Minibinder design against a phage head-tail adaptor

Target, a phage head-tail adaptor from the Terrabacteria group (possibly one domain of it): MDIALLNVTVTFQKRTVESDAIGNQIETWKDDYTCAATISGEGGREVFIAASEVDKADMAVTVRWCKKTAAMNTTDFRIVFQGCAYDIEKIDHLSFRKRAIKFFCVKERT

Starting binder, 75 residues: QIERYRRLMDRFQDALEEAGLDPDDDENDEAINQIEFAIVAALRGDRRESRRHLNRFLRIFRRRLGDDALRLVLQ

Backbone model:
């Protein structure tokens, strides 16, 4: 994959669990890393046909490989783009060539 | 103009490798992000924002690799 088409910015947020003053655990999302990206909408307006899983990937986000992006996972991180939060469903390291990483994302349901 | 920014990014990465510096160091990663942000801003036609990011990249370049290396790359 050619990284030359990075044309937007995205922010990775990390889920953090903190205790309040009385011991309740509170989940928060904190900005962790902002970088240039390419967005592809291959799963944009998908239609359920034959029980497909097409709602699982609203967009794909491709970013430069670096130590920070390579350490992302699907459980502790999400992506924010244009004010919308997206859950990371799958991460493709593109054959581990240390060039780019592709994140398959689903818009968060609120 | 996008091609010039890409050449600057490539030359920075080459210079880091030649100097034995880690491209994943936080400051070196920030420099690469700044030149990529300059490219993103240029693609949107925002020349002021693009130049601001370019200047941040150049400042890190000078700090990490010195004035002589920077002057050579800019020629």
């Amino acid at each position: 994959m050619d990284i030359a088409l990075l044309n937007v910015t995205v922010t990775f947020q990390k889920r953090t669990v903190e205790s309040d003053a009385i011991g309740n655990q509170i989940e928060t999302w904190k900005d962790d890393y902002t970088c240039a990206a390419t967005i592809s909408g291959e799963g944009g307006r998908e239609v359920f046909i034959a029980a497909s899983e097409v709602d699982k990937a609203d967009m794909a986000v491709t970013v430069r490989w670096c130590k920070k992006t390579a350490a992302m996972n699907t459980t502790d991180f999400r992506i924010v783009f244009q004010g919308c939060a997206y859950d990371i469903e799958k991460i493709d390291h593109l054959s581990f060539r240390k060039r780019a990483i592709k994140f398959f994302c689903v818009k968060e349901r609120t | 103009q996008i091609e010039r920014y890409r050449r600057l990014m490539d030359r920075f990465q080459d210079a880091l490798e030649e100097a034995g510096l880690d491209p994943d160091d936080d400051e070196n990663d920030e420099a690469i992000n700044q030149i990529e942000f300059a490219i993103v801003a240029a693609l949107r036609g925002d020349r002021r924002e693009s130049r601001r990011h370019l200047n941040r990249f150049l400042r890190i370049f000078r700090r990490r690799l010195g004035d002589d290396a920077l002057r050579l790359v800019l020629q």

The site comprised the target's N-terminal loop, strand residues N7 to T9, Y33 to A36 and R64, and the adjoining C66 to K68. The binder met it mainly with helix 2, joined by R6 from helix 1 and D24 from a loop. All structures and binding outcomes here were computed, not measured. Each trial mutated the reference, meaning the best design up to that point.

Trial 1. Benchmarked against the reference, the D29A, E36N, R44V variant ranked far lower for predicted binding. The binder's D29 and E36, on helix 2, had both formed salt bridges with target R64, whereas R44 had no steady partner. The variant could not be placed reliably on the target. Removing both acids beside the arginine was a plausible cause, and the starting design remained the reference.

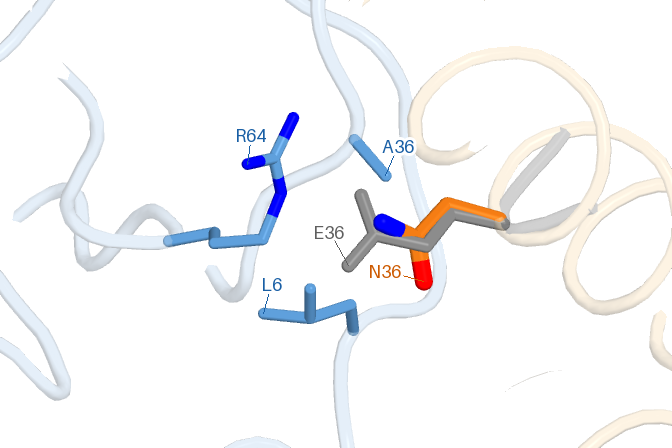
E36N laid onto the earlier pose near target L6, A36 and R64, with the old side chain gray, the new one orange and target residues blue. Dashes in these pictures mark polar contacts in a single prediction; a bond that most other predictions lack is treated as absent in the text.

Trial 2. Relative to the reference, D24E, F37W and L43A greatly weakened the predicted association. Binder D24 had touched target K67, L43 had rested against N7, and F37 had covered the target's T9 and T34 to A36. Tryptophan may have been too bulky for that patch, but no dependable binding mode emerged to show which mutation mattered.

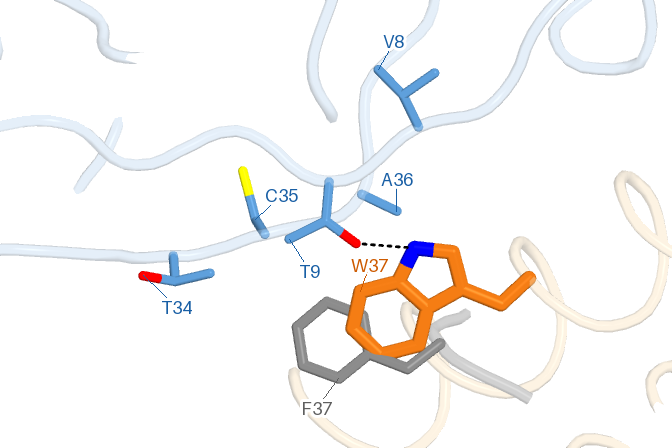
F37W beside target V8, T9, T34, C35 and A36.

Trial 3. The D29E, E36D, F37Y variant was set against the reference, and its modelled binding was inferior. Binder Y37 added a hydrogen bond to the target's T34 backbone but left A36. E29 kept the hydrogen bond to target Y33 without the R64 salt bridge, while D36 still paired with R64. The binder also lost hydrogen bonds from R6 to target A4 and from N33 to R64, losses that may have outweighed the gain.

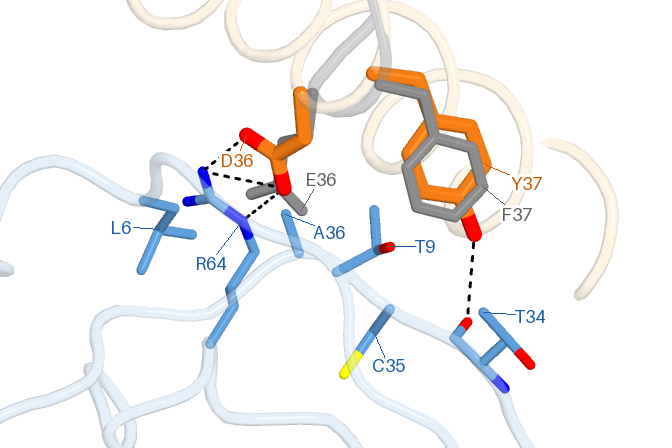
F37Y and E36D with target L6, T9, T34 to A36 and R64.

Trial 4. The model suggested that D29W, E36Q and L43A left affinity far lower than before. As in trial 1, both binder acids facing target R64 became neutral, and no trustworthy complex resulted. Glutamine keeps glutamate's length without its charge, so the result was consistent with R64 needing an acidic partner, although the bulky tryptophan or trimmed leucine could also have contributed.

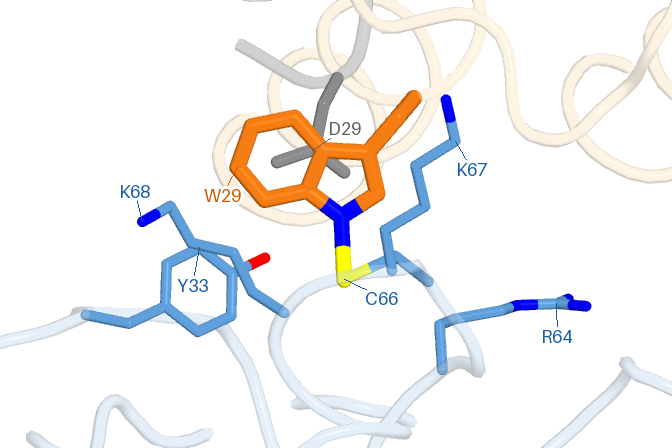
D29W near target Y33, R64 and C66 to K68.

Trial 5. Against the reference, the D24S, F37Y, L72A variant ranked lower for predicted binding. Binder Y37 retained the phenylalanine's contacts and hydrogen-bonded to the target's T34 backbone. S24 still touched target K67, which gained a salt bridge from binder D22, and position 72 in helix 4 stayed out of the interface. As in trial 3, binder R6 let go of target A4, a possible reason for the decline.

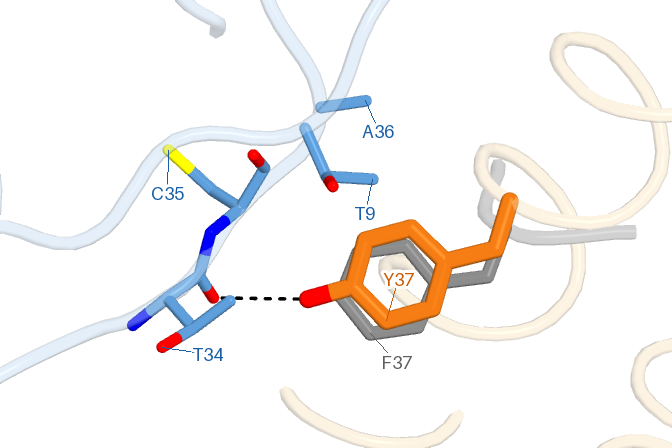
F37Y against target T9 and T34 to A36.

Trial 6. M9R, Q13Y and L43S strengthened the predicted association relative to the reference. On binder helix 1, positions 9 and 13 had lacked steady contacts; now R9 grazed target L6 and Y13 grazed R64. On helix 2, the small, polar S43 only brushed target L6 and N7, where leucine had leaned on N7. Such light contacts did not readily explain the gain. All three mutations were carried forward in the new reference.

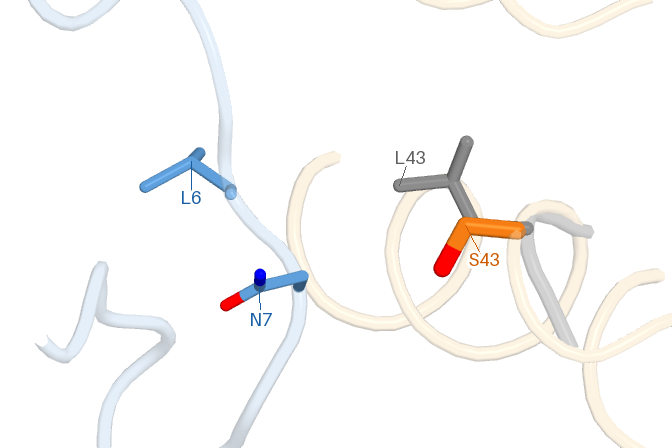
L43S beside target L6 and N7.

Trial 7. When the I32L, E36D, I39M variant was set against the reference, its computed binding was far inferior. The mutated helix 2 positions kept their target partners: L32 lay against R64, D36 touched L6 and paired with R64, and M39 skimmed L6. Binder F37 lost target T9, but the contacts otherwise offered little explanation for so large a drop.

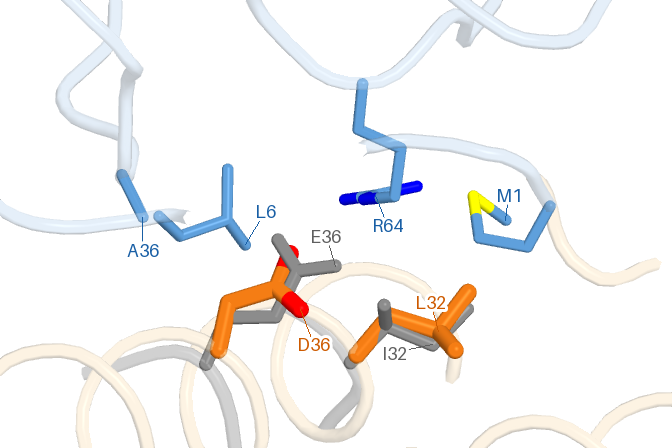
E36D and I32L with target M1, L6, A36 and R64.

Trial 8. The model suggested that D10E, E36D and R44Q left affinity about where it was. Binder D36 preserved the R64 salt bridge, Q44 took over the arginine's hydrogen bond to the target's N7 backbone, and E10 had no steady partner. Binder R9 came close to the like-charged target R64. The shorter acid at 36 was evidently tolerable in this combination, but the reference did not change.

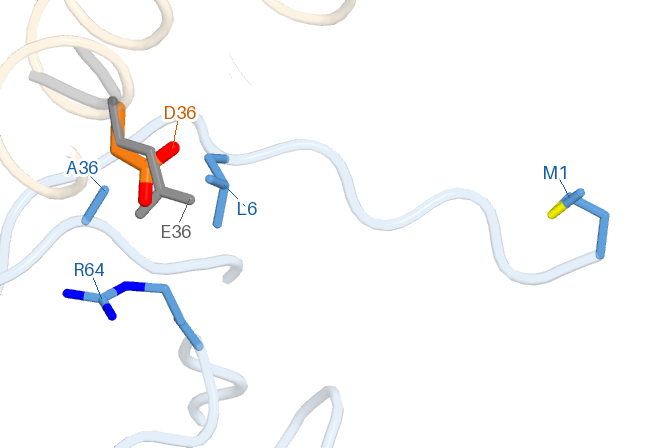
E36D among target M1, L6, A36 and R64.

Trial 9. Benchmarked against the reference, R9L, F37M and V40S ranked far lower for predicted binding. Binder L9 lost its light touch on target L6, and M37 reached only C35 and A36. V40 had nestled against target L6 to V8; serine hydrogen-bonded to the L6 backbone and kept N7 but gave up V8. Thinner nonpolar coverage in the middle of the site was a likely cost.

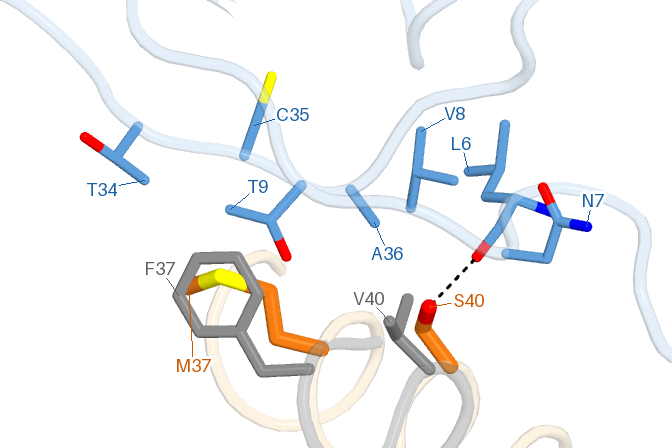
V40S and F37M over target L6 to T9 and T34 to A36.

Trial 10. F37M, V40P and S43M left the predicted association essentially unaltered, and the reference was retained. Binder M37 touched target T34 to A36, P40 covered L6 to V8 plus A36, and M43 met L5 and N7. Proline usually strains a helix, but it is compact and nonpolar like valine. Since F37M was shared with trial 9, the gap between them pointed to position 40, 9 or 43.

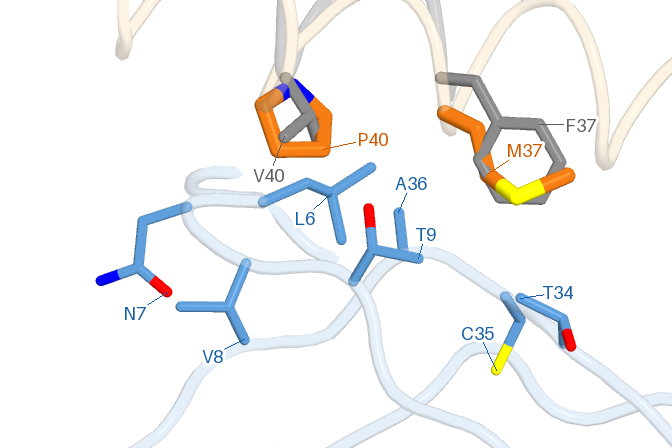
V40P and F37M over target L6 to T9 and T34 to A36.

Trial 11. Set against the reference, the Y13Q, I32F, V40M variant showed far inferior modelled binding. Binder Y13 had lightly touched target R64, I32 had lain against it, and V40 had sat on L6 to V8. The larger residues at 32 and 40 may have crowded the interface, though the variant's placement was too uncertain to tell.

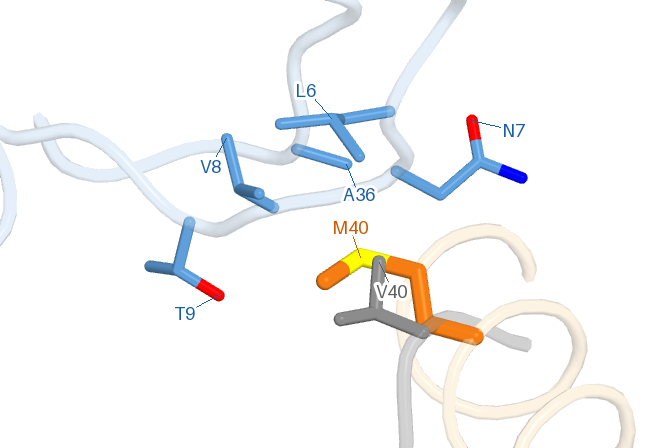
V40M near target L6 to T9 and A36.

Trial 12. The model suggested that R6M, D29E and R44F left affinity far lower than before. The binder's R6 and R44 had hydrogen-bonded to the target backbone at A4 and N7, which methionine and phenylalanine side chains cannot do. D29E also lengthened the acid facing target Y33 and R64. No reliable complex was obtained, so the lost backbone bonds remained only a possible explanation.

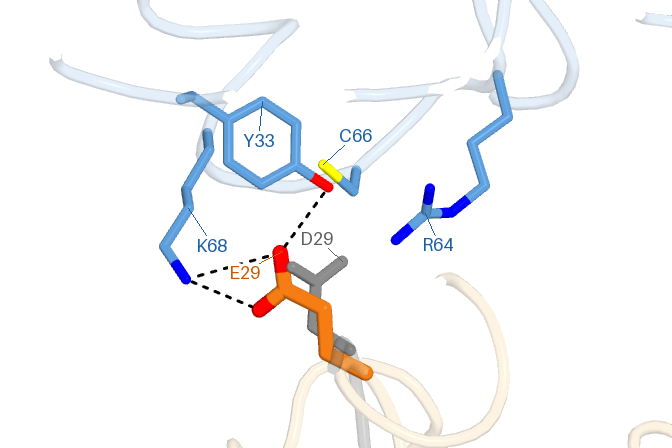
D29E near target Y33, R64, C66 and K68.

Trial 13. Compared with the reference, the E36F, F37N, V40Y variant ranked far lower for predicted binding. Binder F36 touched target R64 but could form no salt bridge, N37 had no steady contact, and Y40 reached across to hydrogen-bond with T9. The binder shifted, losing its D29 contacts with target Y33 while helix 1 acids paired with target R97 and R99. These new pairs apparently could not replace the original core.

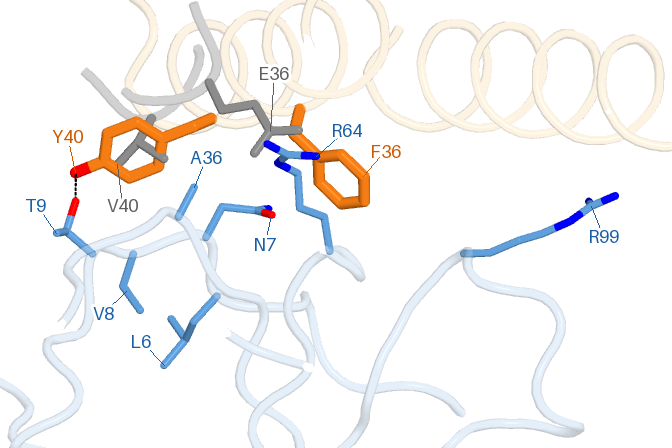
V40Y and E36F with target L6 to T9, A36, R64 and R99.

Trial 14. R6S, E36D and V40E greatly weakened the predicted association. Binder S6 touched target I3 but lost the A4 hydrogen bond, E40 lost L6, and F37 came off T9. D36 kept its contacts, and binder D26 and D29 gained salt bridges to target K68. Since E36D had been tolerated in trial 8, suspicion fell on the shortened residue 6 and the charge placed at a largely nonpolar contact.

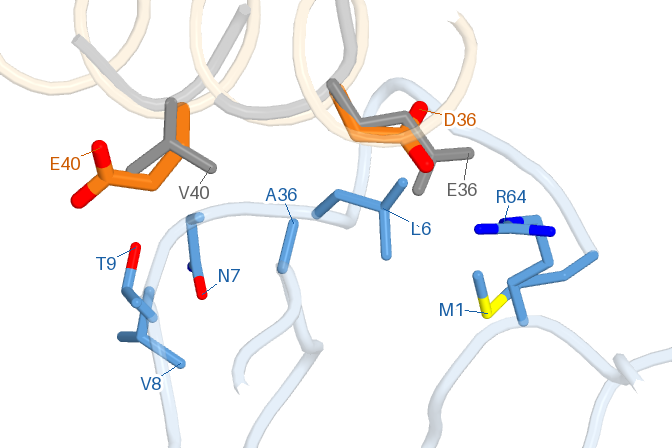
V40E and E36D with target M1, L6 to T9, A36 and R64.

Trial 15. The R9H, D29Q, R44K variant was set against the reference, and its computed binding was about the same. Binder Q29 traded the aspartate's salt bridge and Y33 contacts for a hydrogen bond to target R64, and K44 lost the N7 bond. Binder H9, R6 and I39 all met target I3, perhaps compensating. A charge at 29 thus seemed dispensable with E36 present. The reference stayed.

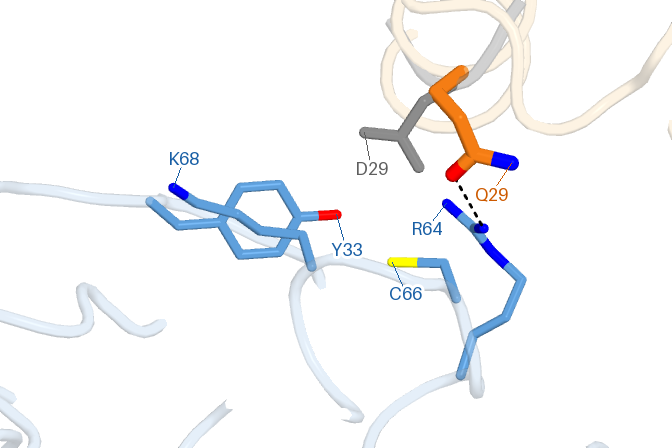
D29Q beside target Y33, R64, C66 and K68.

Trial 16. The model suggested that F37Y, I39M and R44Q left affinity higher than before. Binder Y37 lay on target T9, C35 and A36 and hydrogen-bonded to the T34 backbone, this time with R6 still holding A4. M39 skimmed target L6, as isoleucine had, and Q44 kept the N7 backbone bond. Binder E36 drew against target R64, and V40 reached A36. Each mutation had appeared earlier without a gain, so none could be credited alone. The variant became the reference.

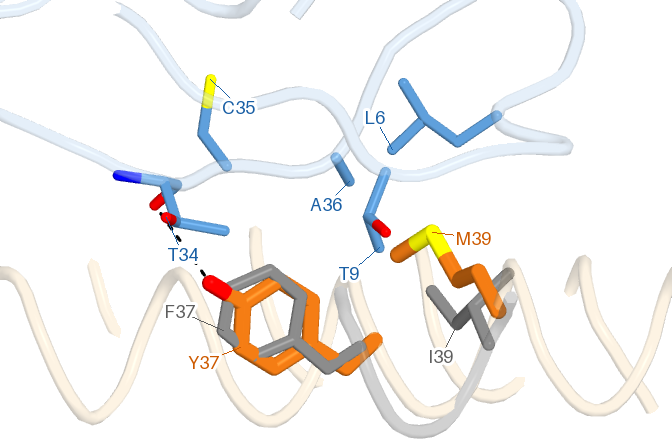
F37Y and I39M with target L6, T9 and T34 to A36.

Trial 17. Benchmarked against the reference, the E18A, N33E, E36D variant ranked far lower for predicted binding. Binder N33 had hydrogen-bonded to target Y33 and R64, but glutamate merely brushed R64, and this time D36 lost the salt bridge. Position 18 on helix 1 had no steady contact either way. Binder D29 also left target Y33, and R6 lost its A4 bond. Disruption of the polar network around R64 probably drove the decline.

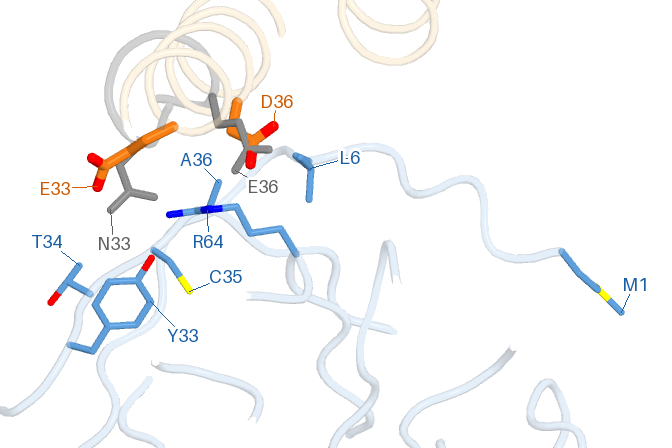
E36D and N33E with target M1, L6, Y33 to A36 and R64.

The best design came from trial 16 and carried M9R, Q13Y, F37Y, I39M, L43S and R44Q. It ranked far above the start for predicted binding, with a confidently modelled interface.

Final sequence: QIERYRRLRDRFYDALEEAGLDPDDDENDEAINQIEYAMVAASQGDRRESRRHLNRFLRIFRRRLGDDALRLVLQ

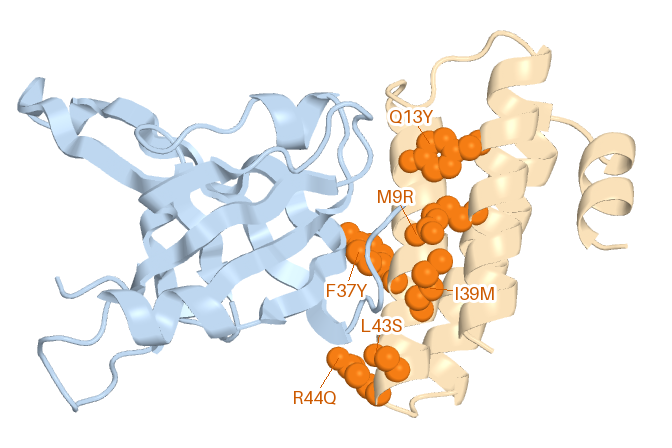
The final complex, with the target pale blue, the binder pale orange and side chains that differ from the start as orange spheres.

The predictions favored a binder that surrounded target R64 with an acid at position 36, asparagine at 33, isoleucine at 32 and aspartate at 29, where glutamine was also tolerated. Glutamate at 36 looked safer than aspartate. In the middle of the site, they favored tyrosine or phenylalanine at binder position 37 over the target's T9 and T34 to A36, and a compact nonpolar residue at 40, valine or possibly proline, against L6 to V8. At the edges, the best design bonded to the target backbone through R6 at I3 and A4, D24 at K67, and Q44 at N7, with a small serine at 43.

The predictions disfavored variants that removed the acid at binder position 36, replaced N33, lost the R6 bond to target A4, or put a large or polar side chain at 40. Extra salt bridges at the rim did not rescue such designs. Because every trial combined mutations, these preferences remained inferences about individual positions.